# Side chains at a nanobody's interface with the toxin RelE

Target, the bacterial addiction module toxin RelE: MEIITKTQFEKDIKKLKKRRKDFPKLEVILQKLISGEGLEGSYRTHPLVGNWRPCWELHIEPDWLLIYYLDIEADQLILYRSGTHSDLF

Starting binder, a nanobody (VHH): EVQLVESGGGVVQPGGSLRLSCAASGFTFGGSRMYWYRQAAGIERELIASIWLSFLTSYVDSVKGRFTISRDNSENTMYLQMNSLRAEDTGLYYCATRPYLGGEGLDVWGQGTLVTVSS

The predicted pose of the binder on its target:
């Protein structure tokens, strides 16, 4: 599976690293998305609407989000944004 | 079983270039942080580069600007492009990873590939 990172996602990750966020939590989630393993309900995974379509959102922590699109036909995981609700909205 | 296999080592003159490969299997490669280490004779292994995803890289100062770490997730392979090689770059080069999170230290190592820089 190809992993595509948007430019803003890369900036978001550098910001989260400066905040000393628990990156192993994000690494586990990416491993699950890449492998096709089901996501636990606690992540509250759901599709986004409007200009965010066809992206999905999940919660790494209550106020730490990942915005992504899993394109099964293209065999690609596209990473758009990660951060707090305040960072992203 | 998690496995890492290095290749691409050889003998090269000072100022030359080599590209090392690390073929990975048995774990979810694309989400995992990968590392290159080297070991000269009589010295402890030294971390020289790391990569997470395609963009979050780090290098030890002695190789900055000369070595480039990269990865191809479709091929489950990590690379180390080594340019402007020097005699002090001679050593056994290892790739490493921690395929399962929650512990400390690196859990999986390759067998190593030998790089010899000599005139």
């Amino acid at each position: 599976m190809e992993i595509i990172t948007k430019t803003q996602f890369e900036k978001d990750i550098k910001k989260l690293k400066k905040r000393r966020k628990d990156f192993p939590k994000l690494e586990v989630i990416l491993q699950k998305l890449i492998s096709g393993e089901g996501l636990e309900g606690s992540y509250r995974t759901h599709p986004l609407v409007g200009n965010w379509r066809p992206c999905w959102e999940l919660h790494i922590e209550p106020d730490w989000l990942l915005i992504y699109y899993l394109d099964i036909e293209a065999d690609q995981l596209i990473l758009y944004r990660s951060g707090t609700h305040s960072d992203l909205f | 079983e998690v496995q890492l296999v290095e290749s691409g080592g050889g003998v090269v003159q000072p100022g030359g270039s080599l590209r090392l490969s690390c073929a990975a299997s048995g774990f979810t490669f694309g989400g995992s942080r990968m590392y290159w280490y080297r070991q000269a004779a009589g010295i402890e292994r030294e971390l020289i580069a790391s990569i997470w995803l395609s963009f979050l890289t780090s290098y030890v100062d002695s190789v900055k600007g000369r070595f480039t770490i990269s990865r191809d997730n479709s091929e489950n392979t990590m690379y180390l492009q080594m340019n402007s090689l020097r005699a002090e770059d001679t050593g056994l080069y290892y790739c490493a990873t921690r395929p399962y999170l929650g512990g400390e230290g690196l859990d999986v190592w390759g067998q190593g590939t030998l790089v010899t820089v000599s005139s």

The site on RelE was largely helical. One stretch supplied F9, E10, I13 and K17, and another ran from F23 to S35, with the strand residues I3 and T5 nearby. Numbering is sequential along each chain and follows no antibody scheme.

From the starting binder's CDR1 loop, T28 rested on target I34 and R33 formed a salt bridge with target E27. In CDR2, W52 lay against target F23, L26, E27 and L30, F55 against target F9, E10 and I13, and L56 against target K17. L101 in CDR3 met target P24, E27 and V28.

Each variant was compared with the reference, the best design up to that point. All structures and outcomes were computed predictions of the interface, untested by experiment.

## CDR2 position 55 and CDR1 position 31

Swapping F to H at position 55 made the modelled interaction weaker. The phenylalanine had packed against target F9, E10 and I13, whereas the histidine variant could not be placed reliably on RelE. Histidine is also a flat ring, but it is smaller and more polar, which probably suited this greasy patch less well.

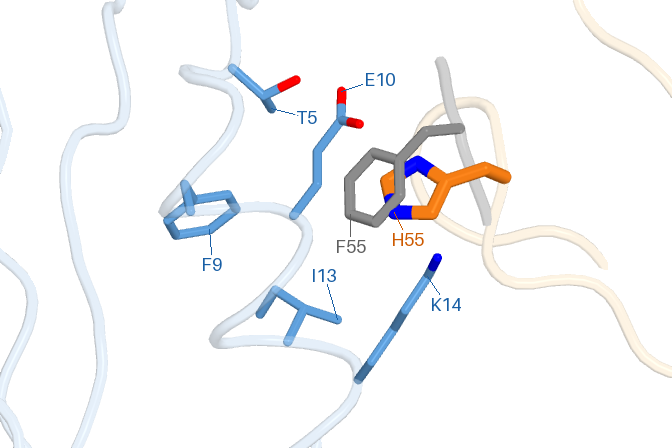
F to H at binder position 55, with the old side chain in gray, the new one in orange, and target T5, F9, E10, I13 and K14 in blue. The close-ups each come from a single predicted structure, whose polar contacts are dashed; the discussion ignores those that don't recur across predictions.

With G to N at position 31, the predicted interaction also weakened. This CDR1 glycine had only grazed target I3, Q31 and I34. The asparagine variant gave no dependable pose, so the cause was uncertain, although a polar amide may have been costly to bury beside the isoleucines.

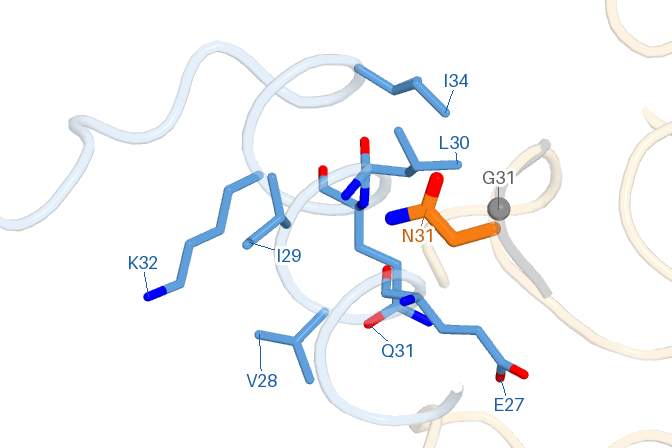
G to N at binder position 31, laid onto the earlier design's pose, with target E27 through K32 and I34.

A swap of G to V at position 31 strengthened the modelled interaction, and this variant became the reference. Valine packed against target I3, L30, Q31 and I34, although binder L101 lost its contact with target V28. A compact, branched hydrocarbon plausibly filled space that glycine had left open, without bringing asparagine's need for hydrogen bond partners.

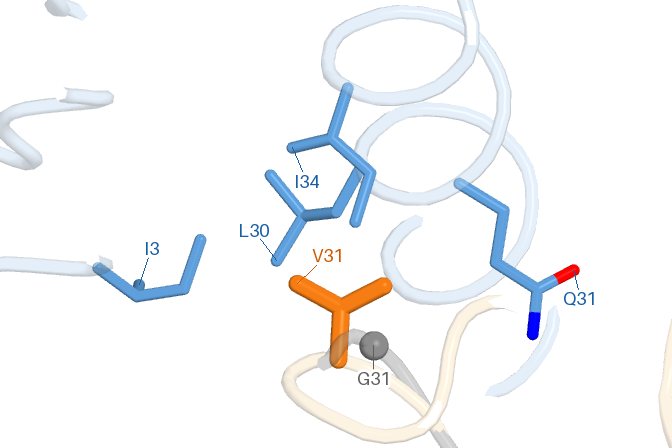
G to V at binder position 31, with target I3, L30, Q31 and I34.

## The helical surface from target F9 to L30

Changing L to I at position 56 gave a weaker modelled interaction. In the new reference, this CDR2 leucine touched target I13, K17 and F23, and isoleucine kept only I13 and K17. Binder W52 also lost target I13, and binder F55 lost target F9. Because the two side chains are isomers, shape was the likely cause: branching nearer the backbone may have disturbed the loop's fit.

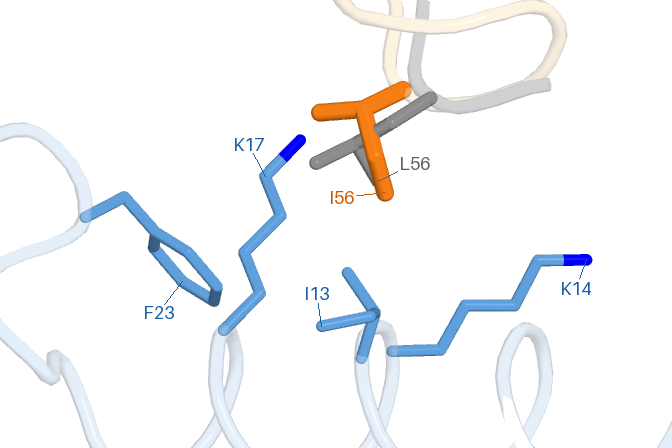
L to I at binder position 56, with target I13, K14, K17 and F23.

After R to K at position 33, the modelled interaction stayed about the same, and the reference kept arginine. The salt bridge from CDR1 to target E27 gave way to a backbone hydrogen bond with that residue, while binder L101 regained target V28. Either the bridge contributed little, as is common for ion pairs near water, or the new contacts offset its loss.

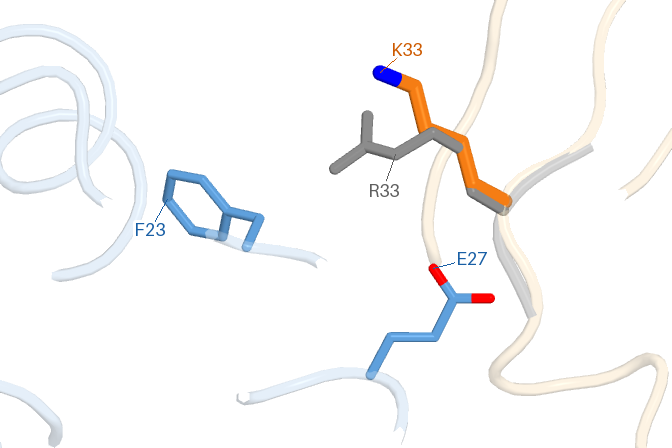
R to K at binder position 33, with target F23 and E27.

The variant with W to F at position 52 had a weaker predicted interaction. Tryptophan had spanned target I13, F23, L26, E27 and L30, linking both helical stretches. With phenylalanine the pose shifted: the ring lay against target T5, F9, E10 and I13, and binder F55 lost target F9. The smaller ring apparently could not hold CDR2 in its former place.

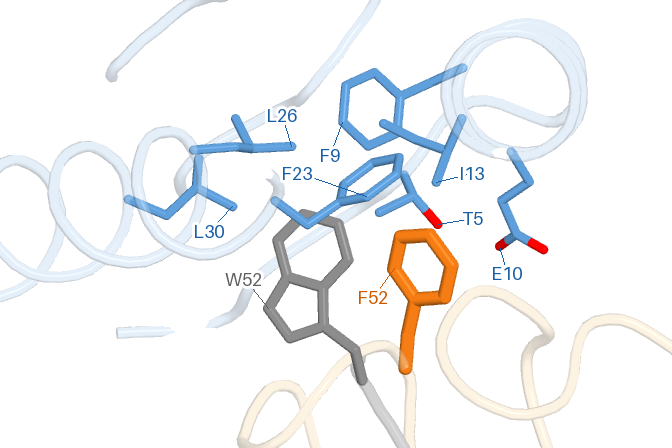
W to F at binder position 52, with target T5, F9, E10, I13, F23, L26 and L30.

Going from W to V at position 52 made the modelled interaction far weaker. No reliable pose emerged to compare with tryptophan's broad contact. Valine is hydrophobic too, but offers only a fraction of the surface. Together with the phenylalanine variant, this suggested that the area covered by the side chain mattered here.

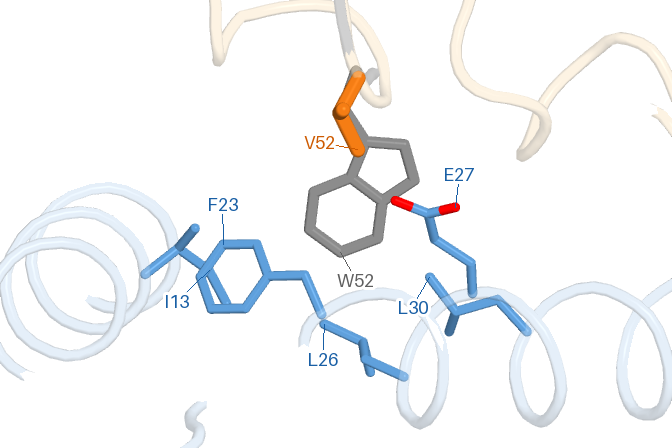
W to V at binder position 52, with target I13, F23, L26, E27 and L30.

An F to N swap at position 55 weakened the predicted interaction. The ring that had covered target F9, E10 and I13 was gone, and the binder's placement became uncertain. A short, polar amide was presumably a poor substitute against these largely nonpolar neighbours.

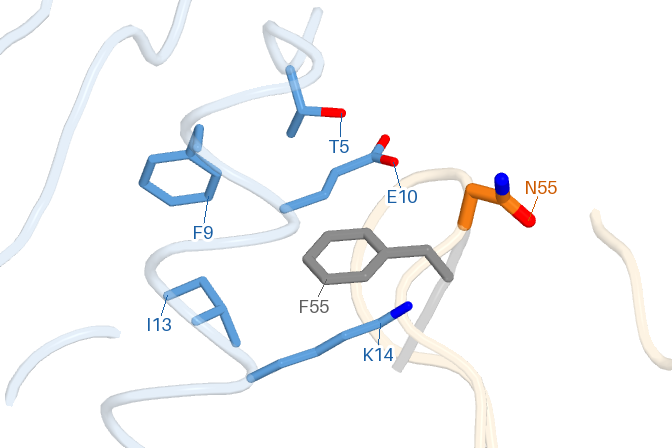
F to N at binder position 55, with target T5, F9, E10, I13 and K14.

Swapping R to L at position 33 left the modelled interaction essentially unchanged, so arginine again stayed. A backbone hydrogen bond to target E27 replaced the salt bridge, and binder W52 no longer packed against E27. Since even an uncharged residue was tolerated, positive charge at this position seemed dispensable.

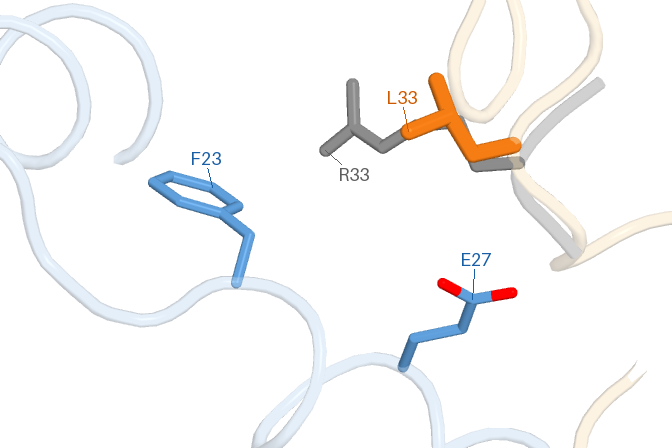
R to L at binder position 33, with target F23 and E27.

With F to Y at position 55, the modelled interaction got weaker. Tyrosine adds only a hydroxyl to the ring that had rested on target F9, E10 and I13, yet the variant had no trustworthy pose. The hydroxyl may have lacked room or a hydrogen bond partner, though there were no contacts to confirm either explanation.

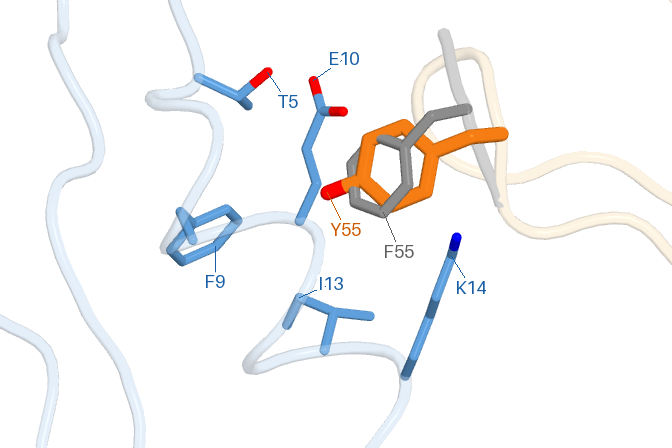
F to Y at binder position 55, with target T5, F9, E10, I13 and K14.

Changing F to V at position 55 likewise weakened the computed interaction. Valine still touched target E10 and I13 but did not reach F9. Binder W52 lost target I13, and a new backbone hydrogen bond between binder T57 and target K17 did not make up the difference. Nonpolar character without the ring's reach appeared insufficient.

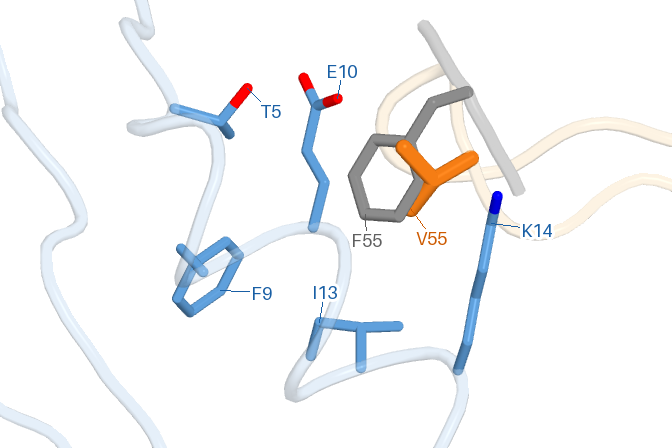
F to V at binder position 55, with target T5, F9, E10, I13 and K14.

The swap of L to G at position 56 left the modelled interaction much weaker. It removed the side chain that had met target I13, K17 and F23, and the complex could no longer be predicted with confidence. Besides giving up that packing, glycine may have loosened the loop that also carried W52 and F55.

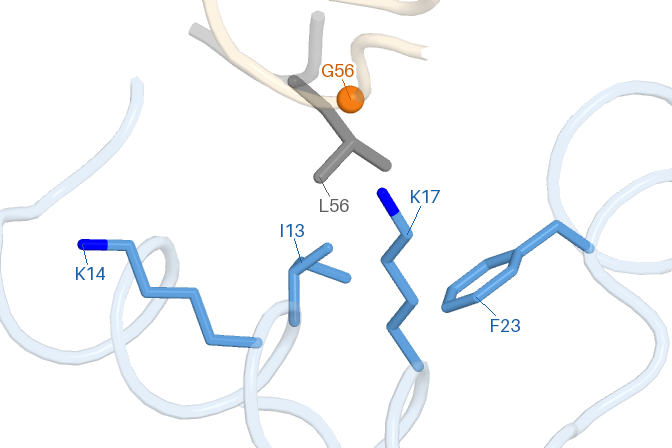
L to G at binder position 56, with target I13, K14, K17 and F23.

## CDR3 and the surfaces facing CDR1 and CDR2

Swapping R to Y at position 98 made no appreciable difference to the modelled interaction, and the swap was not kept. Neither side chain at this CDR3 position held a consistent contact with RelE, which probably explained why such a large chemical change had so little effect.

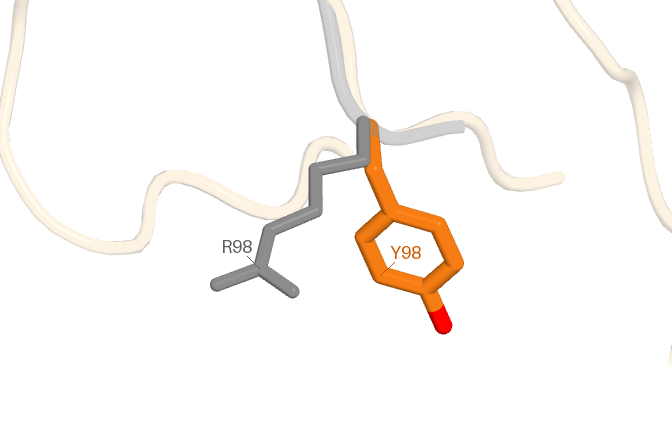
R to Y at binder position 98, with no target residue near enough to be drawn.

With L to E at position 56, the modelled interaction became far stronger, and the variant took over as the reference. Glutamate gave up leucine's contacts with target I13 and F23, but still packed against K17 and added a salt bridge to it. Elsewhere, binder T28 gained target S35, binder F55 gained target T5, and binder Y100 gained target K32.

Glutamate's methylene groups can lie along a lysine while its carboxylate pairs with the charged tip, a combination that leucine, isoleucine and glycine cannot offer. That pairing probably drove the gain, perhaps helped by a closer fit across the other loops.

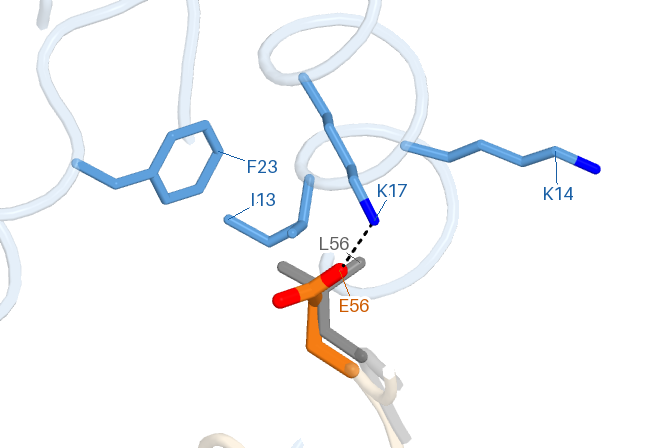
L to E at binder position 56, with target I13, K14, K17 and F23.

Reverting V to G at position 31 weakened the predicted interaction, so valine stayed. Its packing against target I3, L30, Q31 and I34 dwindled to glancing contacts with I3, E27, Q31 and I34. Binder L53 picked up target I3 and L30, while binder T28 lost target S35. Valine thus appeared to matter with E56 in place as well.

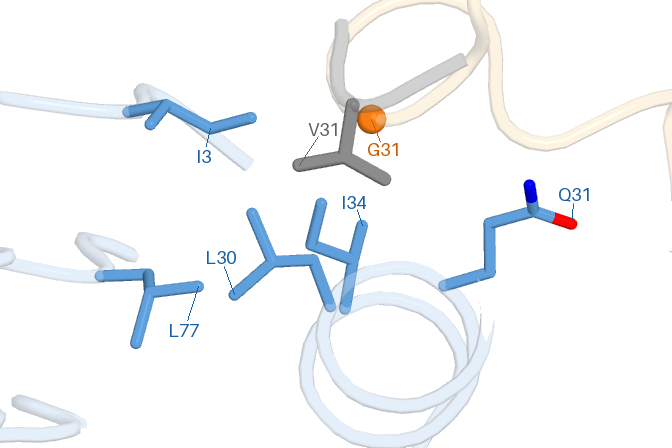
V to G at binder position 31, with target I3, L30, Q31, I34 and L77.

A swap of G to L at position 105 produced a stronger modelled interaction and was carried into the reference. This CDR3 glycine had made no lasting contact with RelE, and leucine only brushed target V28. So light a touch did not readily explain the gain. Leucine may have restricted the loop's flexibility, but that remained conjecture.

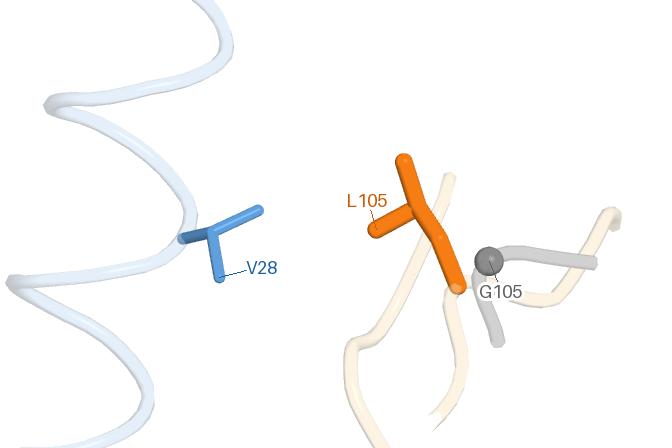
G to L at binder position 105, with target V28.

After F to L at position 55, the modelled interaction was weaker. Phenylalanine in this reference covered target T5, F9, E10 and I13, whereas leucine kept only T5 and E10. The lost partners were the hydrophobic ones, suggesting that a branched aliphatic chain fitted them less well than a flat ring.

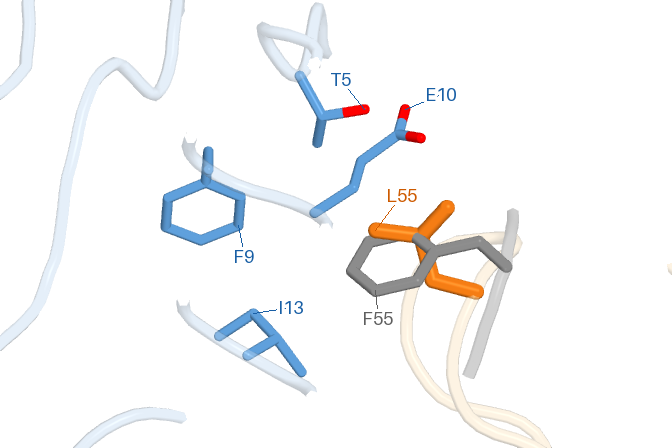
F to L at binder position 55, with target T5, F9, E10 and I13.

## The interface as a whole

The best design carried G to V at position 31, L to E at position 56 and G to L at position 105. Its modelled interaction was far stronger than that of the starting binder, and its interface was predicted with confidence.

Final binder: EVQLVESGGGVVQPGGSLRLSCAASGFTFGVSRMYWYRQAAGIERELIASIWLSFETSYVDSVKGRFTISRDNSENTMYLQMNSLRAEDTGLYYCATRPYLGGELLDVWGQGTLVTVSS

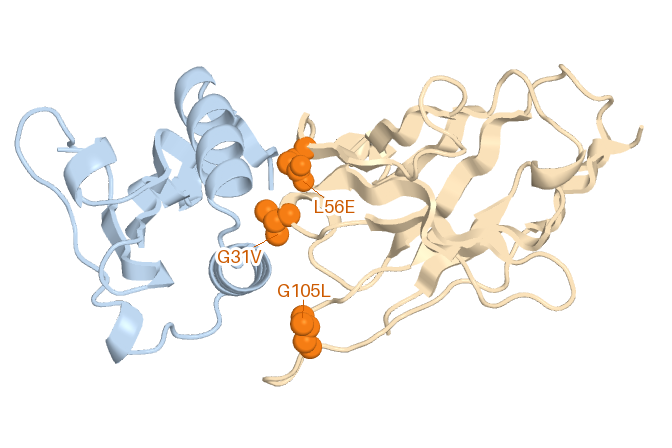
The whole final complex, with RelE in pale blue, the binder in pale orange, and the side chains that differ from the start as orange spheres.

Against RelE, the predictions favored an aromatic core in CDR2 with an acidic residue beside it. Binder position 52 did best with tryptophan, broad enough to span target I13, F23, L26, E27 and L30. Position 55 did best with a plain phenyl ring over target T5, F9, E10 and I13, and position 56 with glutamate paired to target K17.

Around that core, they favored a compact hydrophobic side chain, valine, at binder position 31, and leucine over glycine at 105, for less certain reasons. Binder T28 rested on target I34 and S35, while binder Y100 packed against target V28, Q31, K32 and E37 and formed a backbone hydrogen bond with Q31, though neither position was varied. Binder positions 33 and 98 tolerated the swaps tried, so pairing a charge with target E27 seemed to matter much less than pairing one with K17.

The choices to avoid, by these predictions, were smaller side chains at binder position 52, more polar or aliphatic replacements at 55, glycine or isoleucine at 56, and glycine or asparagine at 31.